# Shaping a minibinder for a cofactor biosynthesis domain

The target is a dinitrogenase iron-molybdenum cofactor biosynthesis domain-containing protein from Bacteroidota, possibly just one domain of it.

Target sequence: MKRKFAVPLENGVLCSHFGHCTQFAFIDTDGNTVLSETLATPPPHEPGILPLWLYGEQVTDIIAGGMGQHAQSILVQNGIKVHMGAPQKSAKALVEDCLNDILETGANQCDH

Starting binder, 65 residues: SLSPRARRYLRMAERYGPAAQPIVDVYARRAAAGEDDEDDDDRPFSPAETREMTAAYLEMKRRQQ

Predicted structure:
Amino acid sequence: MKRKFAVPLENGVLCSHFGHCTQFAFIDTDGNTVLSETLATPPPHEPGILPLWLYGEQVTDIIAGGMGQHAQSILVQNGIKVHMGAPQKSAKALVEDCLNDILETGANQCDH
Amino acid sequence: SLSPRARRYLRMAERYGPAAQPIVDVYARRAAAGEDDEDDDDRPFSPAETREMTAAYLEMKRRQQ
């Protein structure tokens, strides 16, 4: 099963604020095998653009610490799985945790 | 006079052109319905609102070709 994970990054680890990160890792997988990791610069922070950009990049999964409800609804409504409340680990470590069914998830850290 | 939210929406339309207008329109309708500032309107978008914004985004990308 092929998946494409998006992981917002700050200083090489999961960024706690989905909409304010300066870099994303895109990680392609097939089953439990990581195929590639690429780094991408997100578009400027405008209403709705970031989750729509992820849809346009054919992302299947996003791992996030926190996310606003509007961004989450766009992602979920477009069939992107949201792994919320993840710890501040590297993108590869988070994806491997997810593939092994041990990824820690929890409350949305941006539920303000 | 325009609110800070409305100025942001106009800047978005300026940056992405008229193809972005449906995205701006969905956000503007949510702001007009809300009684609070934008941080307090956290209701999920409907499937129809999301389809509207997604179609607009795809049109924006198509016009870049």

The site includes a target loop carrying Glu46 and Pro47, a hydrophobic helical stretch from Ile49 to Tyr55, and a helix running from Gln69 to Asn78. The binder meets it with three helices and a long, acidic loop. Below, residues belong to the binder unless marked as the target's.

All structures and binding effects here are computed, not measured in a laboratory. Each variant is built on and compared with the current lead, initially the starting binder.

## Helix 3 and the long loop

What do R5A, D39E and T50V do together? Thr50 rests against target Gln77, while Arg5 and Asp39 make no lasting contact.

Prediction: This variant is predicted to bind more tightly and becomes the current lead. Val50 touches target Ile74 as well as Gln77, and Glu39 pairs its backbone with that of target Gln69. Valine may suit the nonpolar isoleucine, though the loop could matter as much.

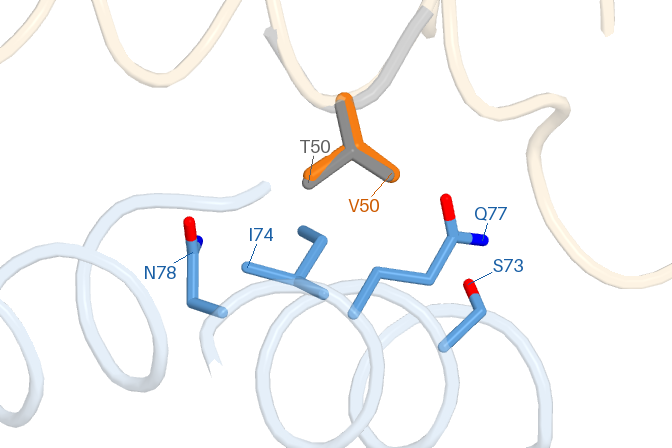
T50V beside target Ile74 and Gln77, with the old side chain gray, the new one orange and target residues blue. In every panel, a dashed line is a polar contact in that particular model; the text counts only contacts that most of the models share.

How about D40N with T54M? Asp40 only grazes the target, whereas Thr54 lies against target Tyr55 and hydrogen-bonds to target Asn78.

Prediction: Predicted affinity decreases sharply, and no reliable pose emerges. Methionine is longer than threonine and lacks its hydroxyl, so it may fit this partly polar spot poorly.

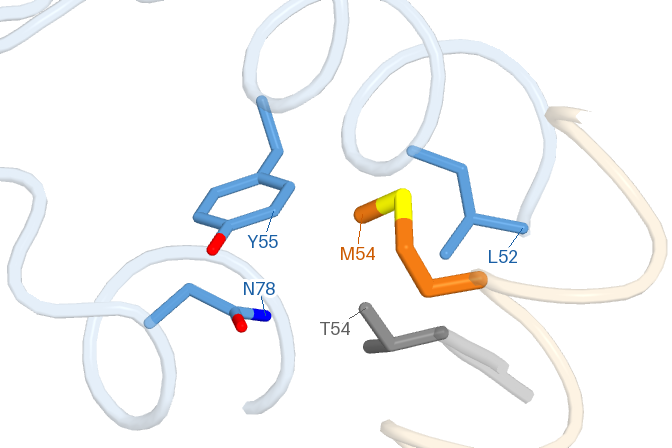
T54M among target Leu52, Tyr55 and Asn78.

What follows from D37T, P44N and M53F? Asp37 skims the target, Pro44 contacts target Gln69, and Met53 meets target Ile74.

Prediction: The variant is predicted to bind far worse and cannot be placed with confidence. Losing proline's rigidity or swapping flexible methionine for a bulky ring could be responsible.

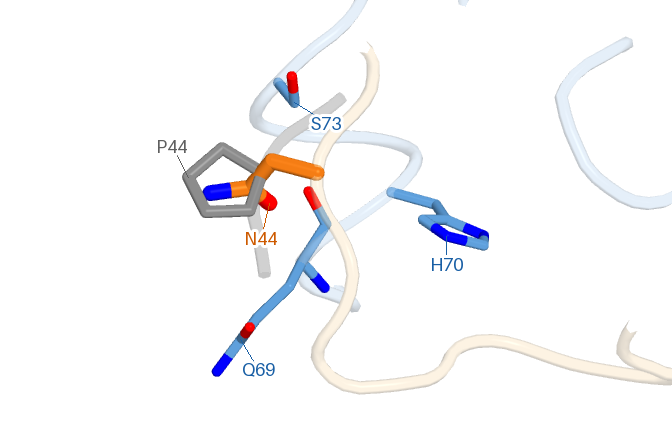
P44N near target Gln69, His70 and Ser73.

## Around target Pro47 and His70

Arg30 and Asp42 lean on target His70, which Asp37 brushes. What happens with R30Y, D37Y and D42H?

Prediction: The predicted effect is strongly negative. His42 makes a backbone hydrogen bond to target Gln69, but both tyrosines hardly engage. Glu35 and Glu38 lose hydrogen bonds to target His70 and His20, respectively, suggesting a disturbed loop.

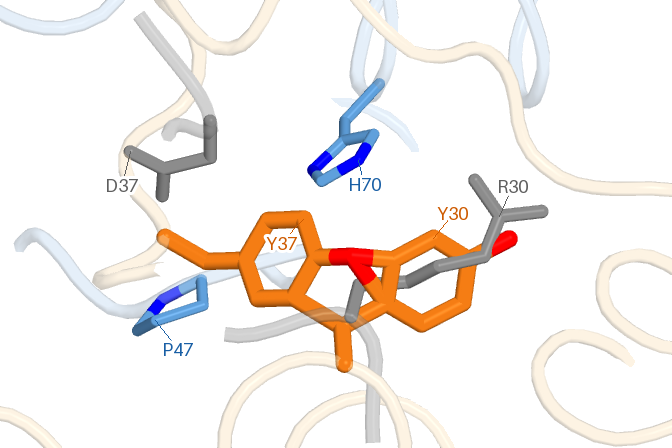
D37Y and R30Y with target Pro47 and His70.

How do R8Y, Y27L and D42S fare? Arg8 and Tyr27 cover target Pro47, Tyr27 hydrogen-bonds to the backbone of target Gly48, and Asp42 touches target His70.

Prediction: This design is predicted to bind much more weakly. Tyr8 and Leu27 still reach target Pro47, but the bond to target Gly48 disappears and Ser42 disengages. Removing a positive charge near target Glu46 may also contribute.

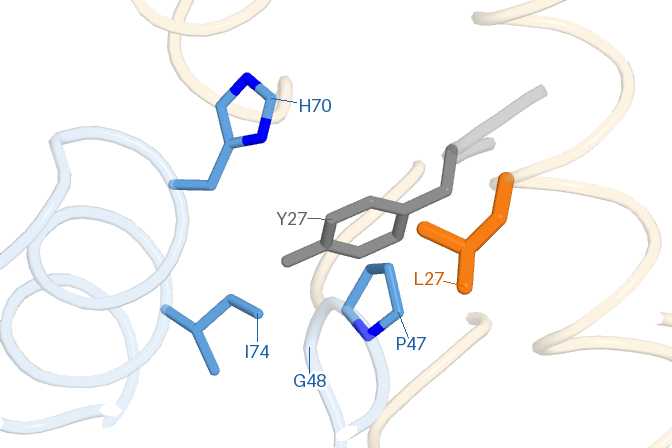
Y27L beside target Pro47 and Gly48.

What about R8S, R15K and E35D? Arg8 sits on target Pro47, Arg15 forms a salt bridge with target Glu46, and Glu35 hydrogen-bonds to target His70.

Prediction: Predicted affinity decreases. Ser8 hydrogen-bonds to target Glu46, but Lys15 makes no salt bridge and Asp35 loses touch. Preserving charge may not suffice when a side chain's reach changes.

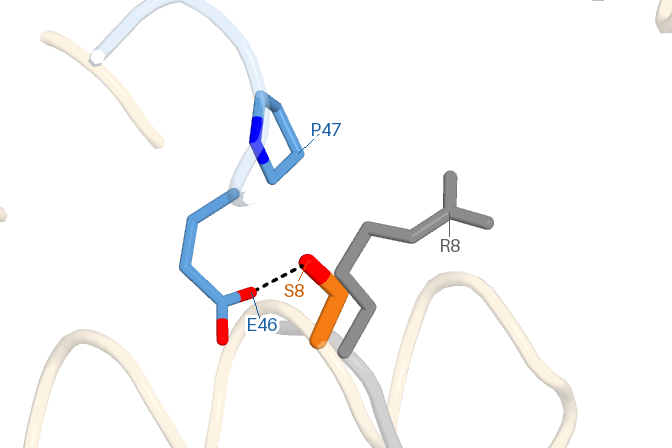
R8S next to target Glu46 and Pro47.

Where do E39K, D42S and Y57V take the design? Glu39 pairs backbones with target Gln69, Asp42 contacts target His70, and Tyr57 lies across target Leu52 and Trp53.

Prediction: It is predicted to bind worse. Ser42 hydrogen-bonds to target His70, but Lys39 loses the backbone pairing and Val57 misses target Trp53. Valine probably covers too little of this hydrophobic patch.

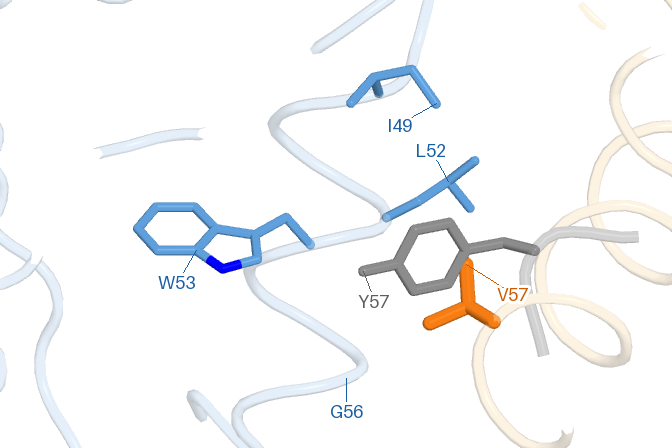
Y57V facing target Ile49, Leu52 and Trp53.

## The helices and their loop neighbors

What comes of E39N, T54L and M60V? Glu39 has its backbone bond to target Gln69, Thr54 engages target Tyr55 and Asn78, and Met60 grazes target Ile49.

Prediction: The predicted effect is heavily negative, with no dependable pose. A second nonpolar replacement of Thr54 accompanies a large loss, hinting that its hydroxyl or small size matters, though neither variant isolates it.

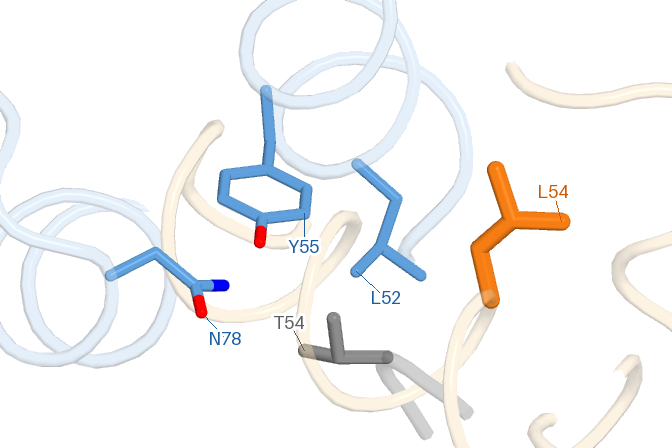
T54L, overlaid on the earlier design's pose, near target Tyr55 and Asn78.

Met12 nestles against target Glu46, Pro47 and Ile49, and Tyr27 against target Pro47 and Gly48. What do M12F and Y27L bring?

Prediction: Predicted affinity decreases greatly, and the binder's placement is uncertain. A rigid phenyl ring might not follow this surface as methionine does, but no contacts are available to confirm that.

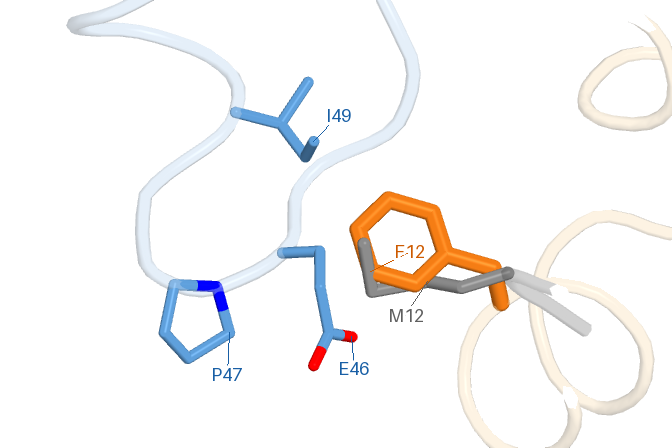
M12F by target Glu46, Pro47 and Ile49.

What if Y27L is paired with D37P? Tyr27 has the same contacts, and Asp37 lightly touches target Pro47, Gly68 and His70.

Prediction: This variant is predicted to bind better and becomes the current lead. Leu27, Pro37 and Glu38 all contact target Pro47, and Arg8 gains a salt bridge with target Glu46. Proline may steady the loop, and the hydrogen bond from Tyr27 appears dispensable in this setting.

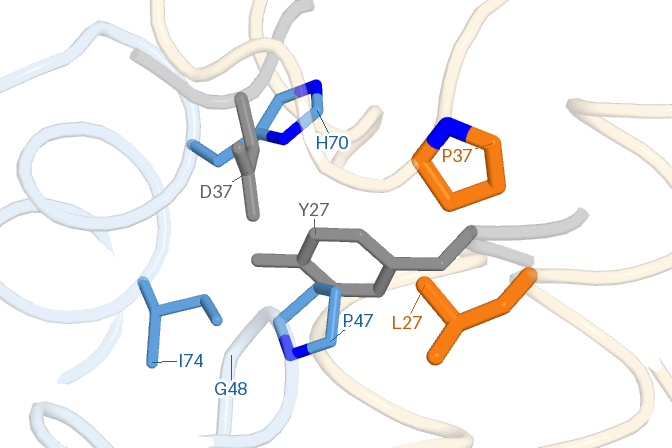
Y27L and D37P with target Pro47, Gly48 and His70.

## The loop along target Gln69 to Gln77

How do V24I, D25N and F45Y affect binding? Val24 and Asp25 have no regular target partner. Phe45 rests on target His70 and Ile74, and its backbone hydrogen-bonds to target Ser73 and Gln77.

Prediction: Predicted affinity is about unchanged, so the current lead stays. Tyr45 reproduces those contacts and the other two positions remain unengaged, suggesting that either ring serves.

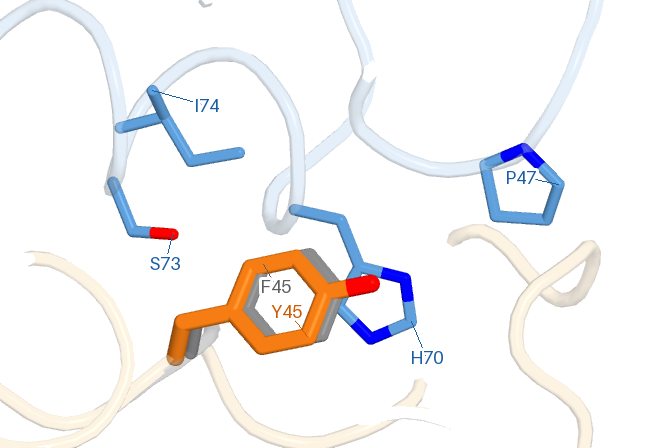
F45Y against target His70, Ser73 and Ile74.

And F45Y alongside D42G and E52I? Phe45 sits as before, Asp42 now just brushes target Gln69, and Glu52 makes no persistent contact.

Prediction: The predicted effect is positive, and all three mutations join the current lead. Tyr45 keeps the ring's contacts, while the backbones of Glu39 and Asp40 gain hydrogen bonds to target His70. Gly42 itself hardly touches the target, but its flexibility may let the loop settle.

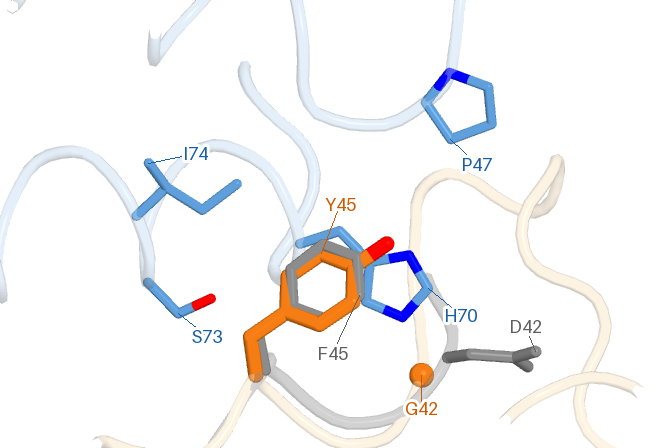
F45Y and D42G near target His70 and Ile74.

What happens when P37D, G42D and V50T restore starting residues? Pro37 meets target Pro47, Gly42 skims target Gln69 and His70, and Val50 contacts target Ile74 and Gln77.

Prediction: The design is predicted to bind far more weakly. Asp42 and Thr50 add hydrogen bonds to target Gln69 and Gln77, respectively, yet Asp37 disengages and Glu39 loses its bond to target His70. The loop's overall fit seems to outweigh the added bonds.

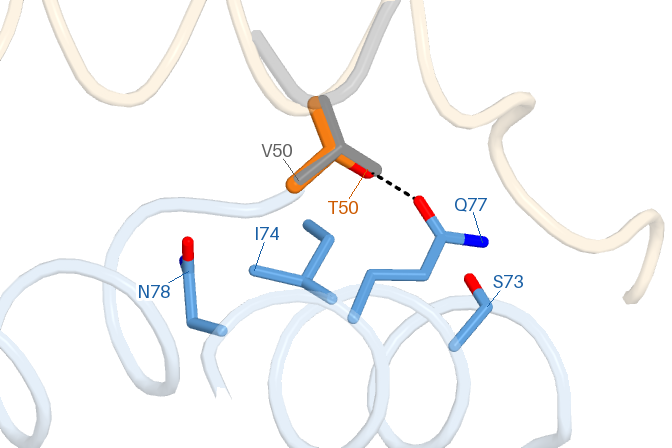
V50T beside target Ile74 and Gln77.

Met12 touches target Glu46 and Ile49, while Asp40 pairs backbones with target Gln69 and His70. How do M12S and D40H play out?

Prediction: Predicted affinity decreases steeply. His40 keeps the backbone bonds and reaches target His112. Ser12 hydrogen-bonds to target Glu46 but leaves target Ile49, and Arg8 and Arg11 lose their salt bridges. These losses along helix 1 are a plausible cause.

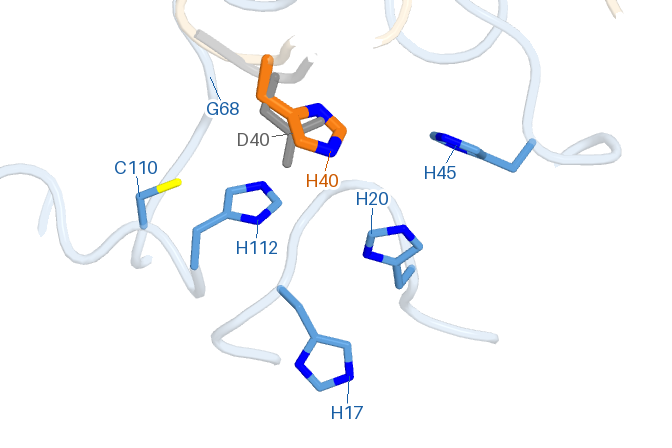
D40H among target His20, Gly68 and His112.

## Helix 3 and the aromatic contacts

What is the effect of S46T and M60I? Ser46 and Met60 make only glancing contact with target Gln77 and Ile49, respectively.

Prediction: The variant is predicted to bind about equally well and is not kept. Thr46 stays marginal and Ile60 has no stable contact, consistent with peripheral roles. Arg8 loses its salt bridge at no evident cost.

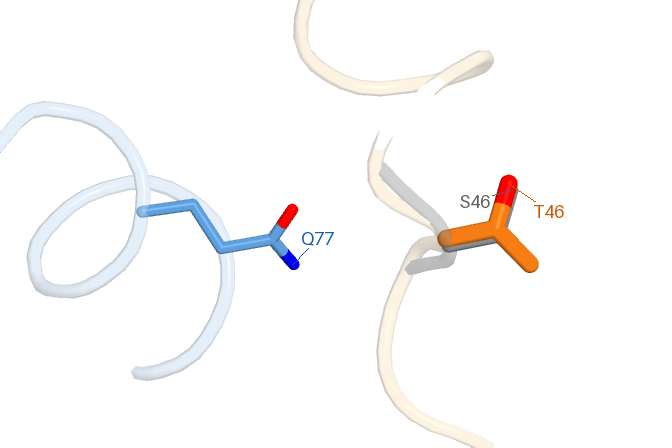
S46T next to target Gln77.

How does the current lead respond to L27Y and Y45F? Leu27 abuts target Pro47, and Tyr45 covers target His70 and Ile74.

Prediction: The resulting variant is predicted to bind much worse. Phe45 keeps the same contacts. Tyr27 regains its bond to target Gly48, but Pro37 leaves target Pro47, and Arg8 and Arg11 lose their salt bridges. The larger residue at 27 may crowd the reshaped loop.

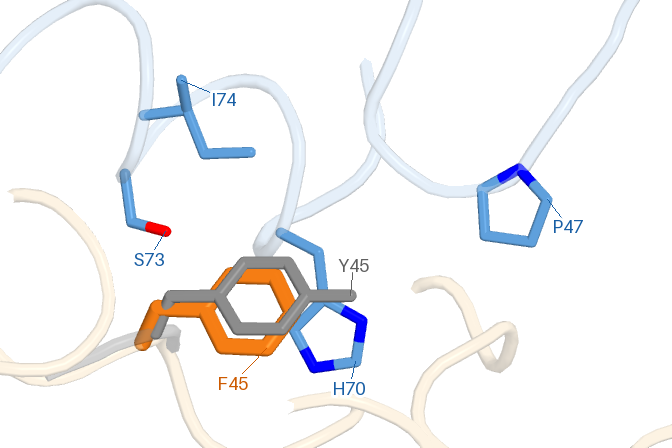
Y45F with target His70, Ser73 and Ile74.

What results from E38L, D41L and Y57F? Glu38 hydrogen-bonds to target His45, Asp41 to the backbone of target Gln69, and Tyr57 spans target Ile49, Leu52 and Trp53.

Prediction: The predicted effect is severely negative, leaving no trustworthy pose. Leucine side chains cannot form those hydrogen bonds, which may explain it, although the missing tyrosine hydroxyl could also count.

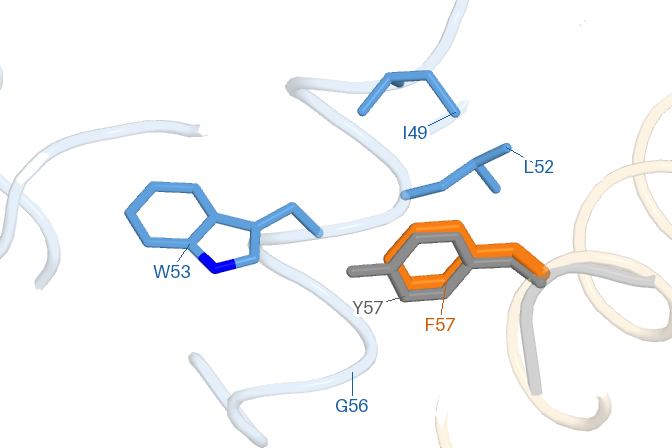
Y57F opposite target Ile49, Leu52 and Trp53.

What do R15L, P37M and Y57G change? Arg15 contacts target Pro44, Pro37 meets target Pro47, and Tyr57 covers the same hydrophobic patch.

Prediction: Predicted affinity decreases markedly, and the binder shifts position. Leu15 barely engages, Met37 moves to target His70, and Gly57 loses contact. Removing the ring and rearranging the loop may both contribute.

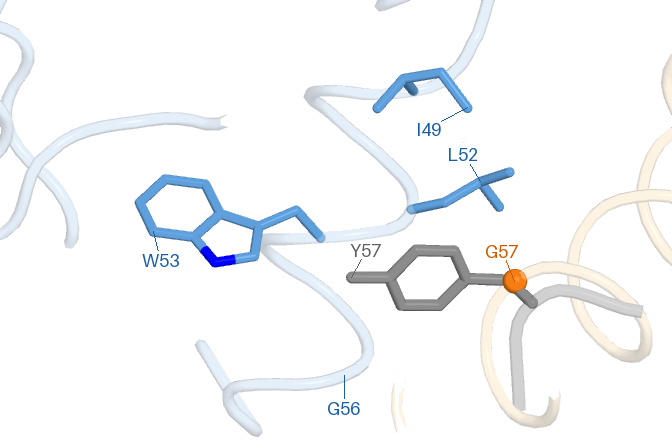
Y57G near target Ile49, Leu52 and Trp53.

## The whole interface

The best design carries R5A, Y27L, D37P, D39E, D42G, F45Y, T50V and E52I. It is predicted to bind far more tightly than the starting binder, with a confidently modelled interface.

Its sequence: SLSPAARRYLRMAERYGPAAQPIVDVLARRAAAGEDPEEDDGRPYSPAEVRIMTAAYLEMKRRQQ

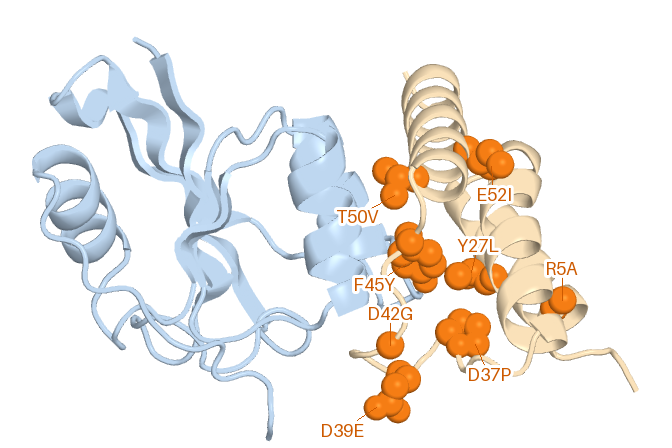
The final complex, with the target pale blue, the binder pale orange and side chains that differ from the start as orange spheres.

Because mutations always come in groups, the preferences of single positions are inferences. Around target Glu46, Pro47 and Ile49, the predictions favor positive charge from Arg8 and Arg11, a flexible nonpolar Met12, and Leu27 together with Pro37. Leu27 accompanies large predicted losses in both variants that introduce it without that proline, so context appears to matter.

Along target Gln69 and His70, they favor a loop that hydrogen-bonds through its backbone, with glycine at 42 and polar side chains at 38 and 41. Target Ile74 is best matched by an aromatic ring at 45 and by nonpolar Val50 and Met53. Further along helix 3, the predictions favor a small hydroxyl-bearing Thr54 facing target Asn78, and a broad Tyr57 over target Leu52 and Trp53.

They argue against larger nonpolar residues at 54, small ones at 57, serine or phenylalanine at 12, and gaining an isolated hydrogen bond at the expense of the loop's fit.